The target is a histidine kinase from Flavobacteriaceae, possibly just one domain of the protein, and the binder is a 94-residue minibinder.

Target sequence: MFSIFQELTTNTLKYAKANTIDIQLDVLNECLFFVYEDDGIGFDLSMITLGIGLTNIKNRVENYNGILHIDSKPNRGTNINIEIPLKA

Starting binder: RPTLSAGMRIRFDDNGRPESVDVDVDKLRRLVTERARRAFQRFVDRVRRIGRVVRAEVIDGPEVVTFLLDADVSDDSLPSVIASFFRFVGVANN

The target's site includes a helical face bearing F2, F5, Q6, T9, T10, L13 and K14, and a neighboring strand running from T20 to L28. The binder's first strand pairs with that strand, while its second helix lies against the helical face. All structures and binding effects here are computed, and none is measured. Each candidate makes swaps in the working design, the best binder so far.

## Candidate 1

The binder's swaps are G to I at position 7, which grazes target I23 and Q24, and A to M at position 36, which has no steady contact. The candidate is predicted to bind far more weakly. I7 meets target I23, Q24 and L25, and M36 stays clear, but binder L4 loses its backbone hydrogen bond to target V27. The branched side chain may disturb the strand pairing.

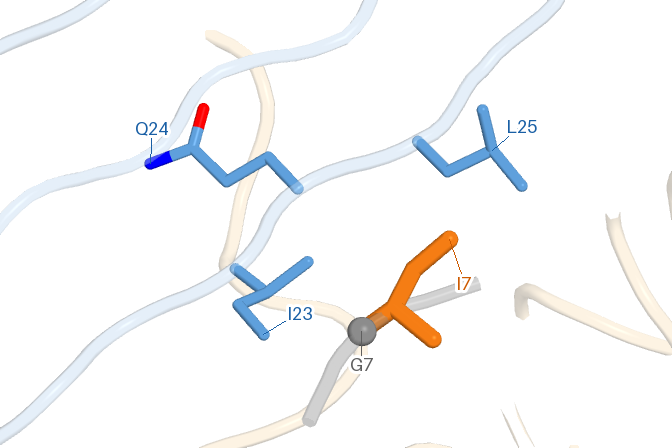
G to I at position 7 beside target I23, Q24 and L25, with the old side chain gray, the new one orange and target residues blue. Each close-up shows one of several predicted models, with close polar atoms joined by dashes; the discussion ignores those that don't recur across predictions.

## Candidate 2

I to S at position 82 replaces a residue resting on target Q6 and T9. F to L at position 86 replaces a ring nestled among target F5, Q6, I23, L25 and F34. By the model, binding is much less likely, and no reliable pose emerges. Shrinking both side chains probably removes too much hydrophobic surface from the helix.

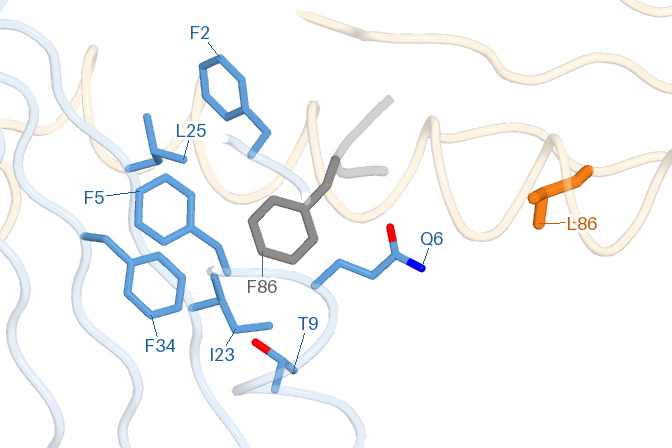
F to L at position 86, overlaid on the earlier pose near target F5, Q6, I23, L25 and F34.

## Candidate 3

R to P at position 9 removes a salt bridge to target D22 and contact with T20. It comes with F to Y at position 85, which skims target I23. The pair is computed to be highly unfavorable, and the model cannot place the binder with confidence. Proline is the likelier cause, since it lacks a backbone NH and fits strands poorly.

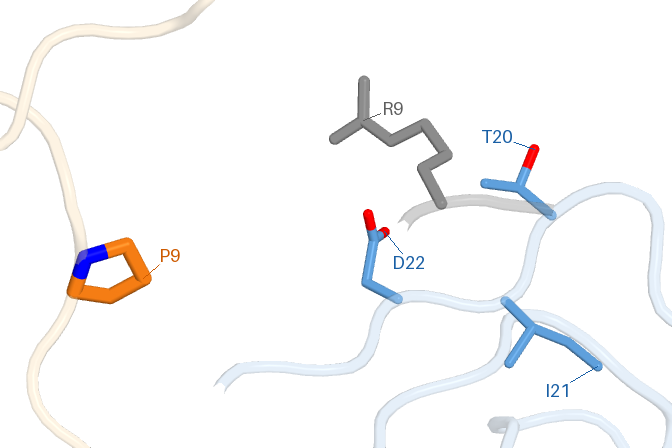
R to P at position 9, overlaid on the earlier pose beside target T20, I21 and D22.

## Candidate 4

The swaps are P to E at position 79, against target T10, and V to L at position 89, against target F2 and L25. This candidate is expected to be a stronger binder and becomes the working design. Both new residues keep the same partners, so contacts offer little explanation. Leucine may fill the hydrophobic space better, and it generally suits helices better than valine.

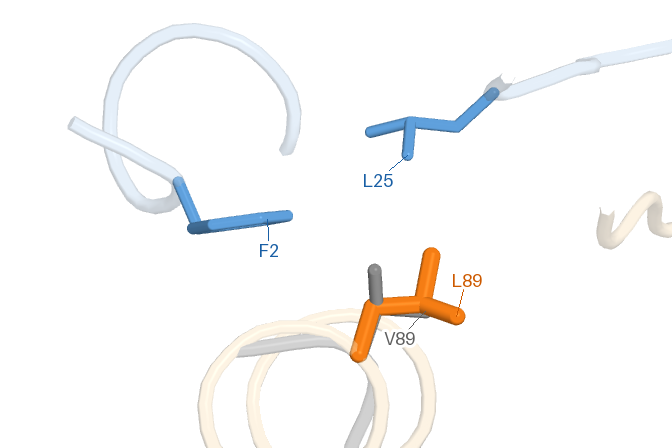
V to L at position 89 with target F2 and L25.

## Candidate 5

S to P at position 5 replaces a serine hydrogen-bonded to target Q24 and D26. R to L at position 11 changes a residue brushing target N19 and T20. The swaps are predicted to diminish binding sharply. L11 remains peripheral, but P5 has no steady contact, the pose shifts, and binder L4 loses target V27. Proline probably unzips this end of the strand.

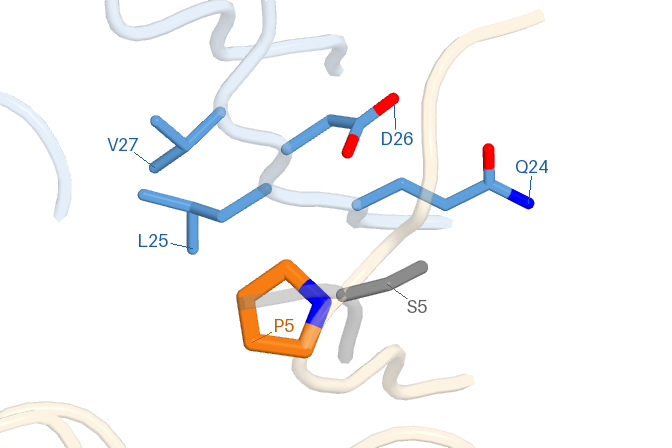
S to P at position 5 alongside target Q24, L25, D26 and V27.

## Candidate 6

Here F to Y at position 86, among target F5, Q6, I23 and F34, joins N to R at position 93, against target F2. Predicted binding is essentially unchanged, so neither is kept. Y86 adds a hydrogen bond to target T9 and R93 reaches target V27. Lost contacts elsewhere, with target Q6 and I23, may cancel these gains.

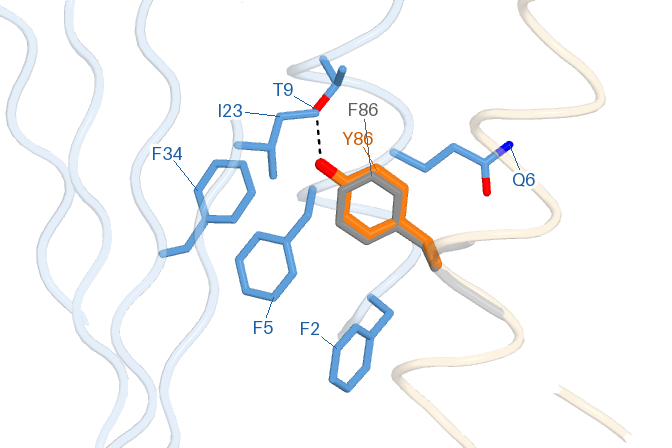
F to Y at position 86 among target F5, Q6, T9, I23 and F34.

## Candidate 7

T to R at position 3 replaces a residue hydrogen-bonded to the backbone of target V27. N to L at position 93 replaces one touching target F2. The candidate is predicted to bind more tightly, and both swaps carry forward. R3 pairs backbone to backbone with target V27 and leans on it, while L93 touches target F2 and V27. Longer strand pairing and better hydrophobic cover could each contribute.

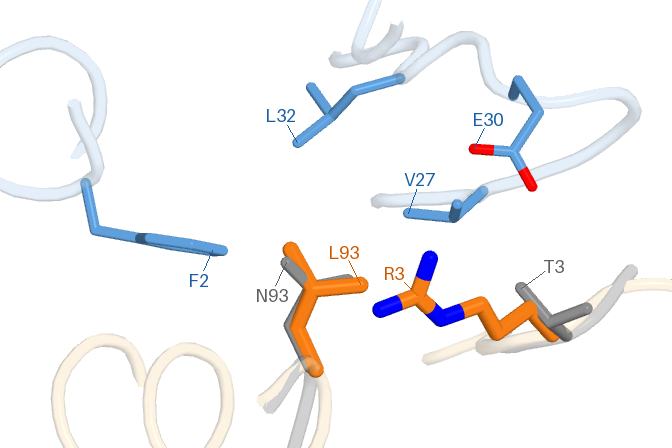
N to L at position 93 and T to R at position 3 near target F2, V27, E30 and L32.

## Candidate 8

M to L at position 8 alters a residue that pairs with and rests on target I23. L to N at position 93 restores asparagine where leucine touches target F2 and V27. A weaker binder is expected. L8 keeps methionine's contacts, whereas N93 loses target V27. This suggests that leucine is useful at 93, although the swap at 8 could share the cost.

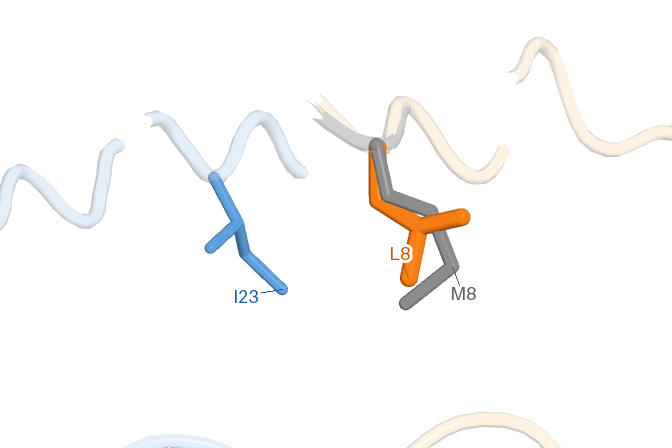
M to L at position 8 beside target I23.

## Candidate 9

The swaps are K to I at position 27, which has no steady target contact, and G to A at position 90, which only just reaches target F2. Together they are predicted to boost binding, giving a new working design. Binder I27 stays off the interface, while A90 settles against target F2. Alanine's methyl group may fill a gap and steady the helix, though an indirect effect of I27 is possible.

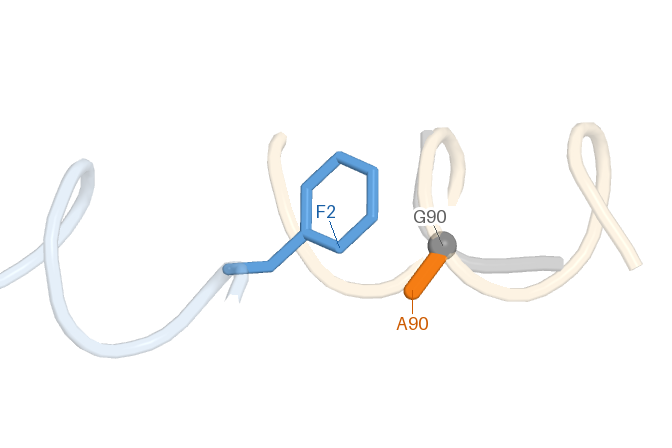
G to A at position 90 beside target F2.

## Candidate 10

R to M at position 3 and L to H at position 4 change neighbors that both pair with and lie against target V27. This candidate is far less likely to bind, by the model. M3 contacts target D26 instead, H4 keeps only its backbone bond, and binder S5 loses its hydrogen bonds to target Q24 and D26. Uncovering the target's valine may loosen the adjoining strand.

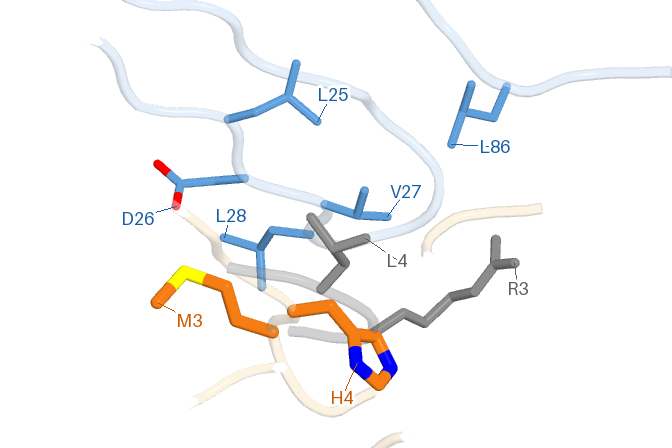
L to H at position 4 and R to M at position 3 near target L25, D26, V27 and L28.

## Candidate 11

R to Y at position 9 replaces the arginine touching target T20 and salt-bridged to D22. F to Y at position 86 alters the ring against target F2, F5, Q6 and F34. The computed effect is about neutral, and the working design stays. Y9 still covers target T20 and D22, and Y86 hydrogen-bonds to target T9. The salt bridge may be dispensable, or the new bond may offset its loss.

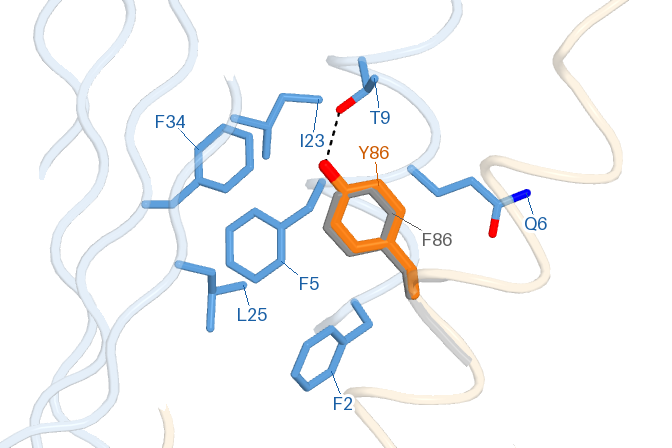
F to Y at position 86 with target F2, F5, Q6, T9 and F34.

## Candidate 12

P to I at position 2, in a loop skirting target V27 and L28, accompanies A to S at position 83, against target Q6. The combination is computed to be unfavorable. I2 remains marginal, and S83 hydrogen-bonds to target Q6 while binder I82 loses that residue. A polar bond may be a poor trade for close packing here, or the loop may miss proline's rigidity.

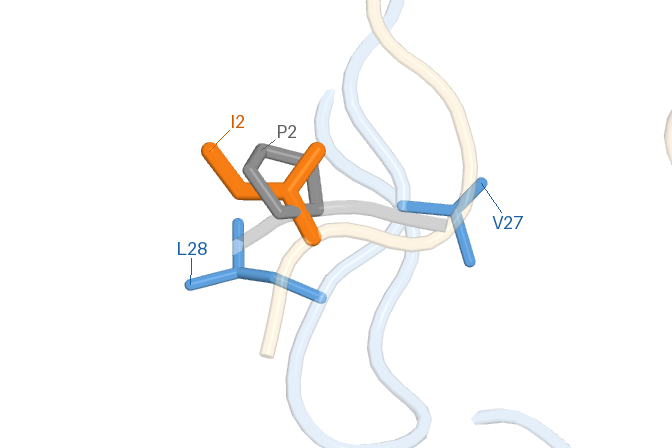
P to I at position 2 near target V27 and L28.

## Candidate 13

I to M at position 10, whose backbone pairs with target I21, is combined with F to Y at position 86, against target F2, F5, Q6 and F34. Much weaker binding is predicted. M10 adds packing against target I21, and Y86 again bonds to target T9, so the contacts do not explain the drop. Since Y86 appears in neutral candidates, suspicion falls on methionine, which favors strands less than isoleucine does.

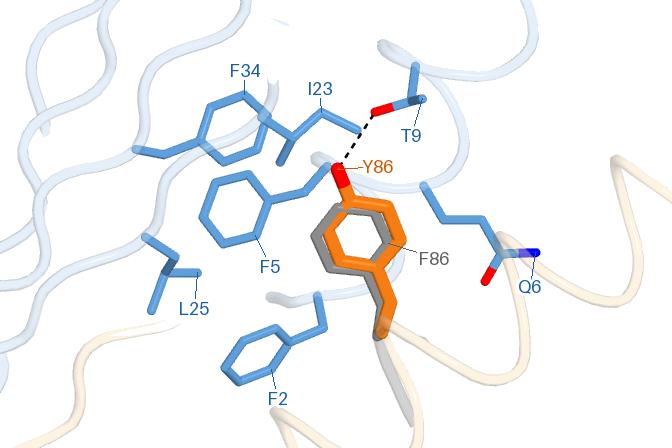
F to Y at position 86 surrounded by target F2, F5, Q6, T9, I23 and F34.

## Candidate 14

The swaps are R to Q at position 1, barely reaching target L28, and I to L at position 82, on target Q6 and T9. The model finds binding about as likely as before, and neither is adopted. Q1 stays peripheral, and L82 keeps target T9 but loses Q6. A hydrophobic side chain of similar size seems to suffice at 82.

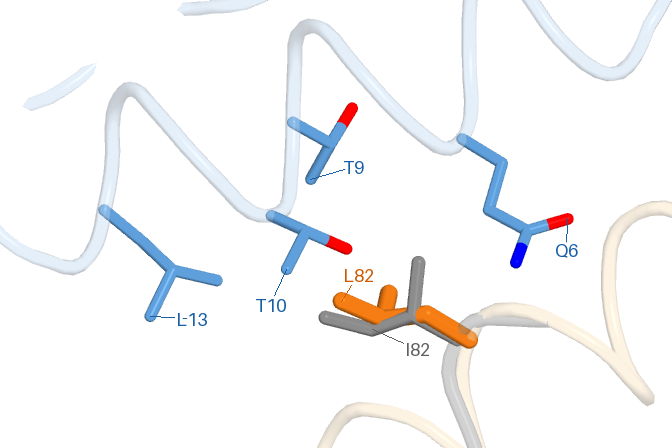
I to L at position 82 near target Q6, T9, T10 and L13.

## Candidate 15

S to P at position 5 removes the serine bonded to target Q24 and D26. F to Y at position 12 alters a residue that pairs with target N19 and rests on N19 and I21. The candidate is expected to be a far weaker binder, with no trustworthy pose. The shared proline makes candidate 5 a likely parallel, leaving tyrosine's own effect unknown.

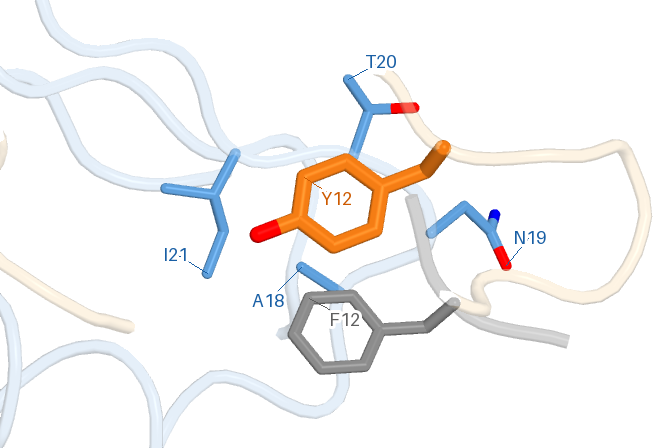
F to Y at position 12, overlaid on the earlier pose near target A18, N19, T20 and I21.

## Candidate 16

I to V at position 10, paired with target I21, comes with R to V at position 11, at the fringe of target N19 and T20. Predicted binding holds about level, so the working design stands. V10 keeps the backbone bond and packs against target I21, while V11 hardly engages. Valine, branched at the beta carbon like isoleucine, probably preserves the strand's shape.

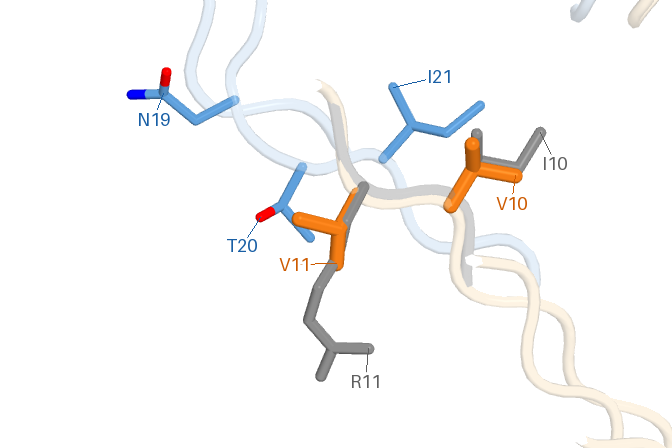
I to V at position 10 and R to V at position 11 beside target N19, T20 and I21.

## What the predictions favor

The best design is candidate 9, which carries R3, I27, E79, L89, A90 and L93. It has a confidently modelled interface and is predicted to bind far more tightly than the starting binder.

Final binder: RPRLSAGMRIRFDDNGRPESVDVDVDILRRLVTERARRAFQRFVDRVRRIGRVVRAEVIDGPEVVTFLLDADVSDDSLESVIASFFRFLAVALN

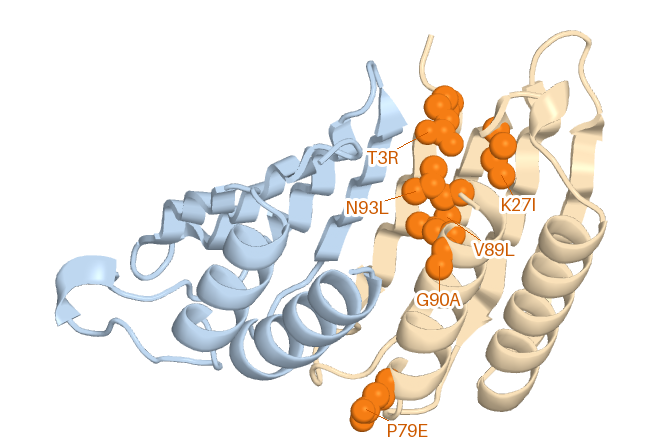
The final complex, with the target pale blue, the binder pale orange and side chains that differ from the start as orange spheres.

The predictions favor an unbroken strand at binder positions 3 to 12, paired with target N19 through V27. Along it, they support R3 and L4 against target V27, S5 for hydrogen bonds to target Q24 and D26, and isoleucine or valine at 10. Position 9 accepts arginine or tyrosine over target T20 and D22.

On the binder's helix, they favor isoleucine or leucine at 82, alanine at 83, an aromatic ring at 86, and hydrophobic L89, A90 and L93 around target F2. Because every swap comes with a partner, these individual preferences remain inferences. The changes to avoid are proline within the pairing strand, branched bulk at 7, methionine at 10, loss of packing on target V27, and shrinking 82 and 86 together.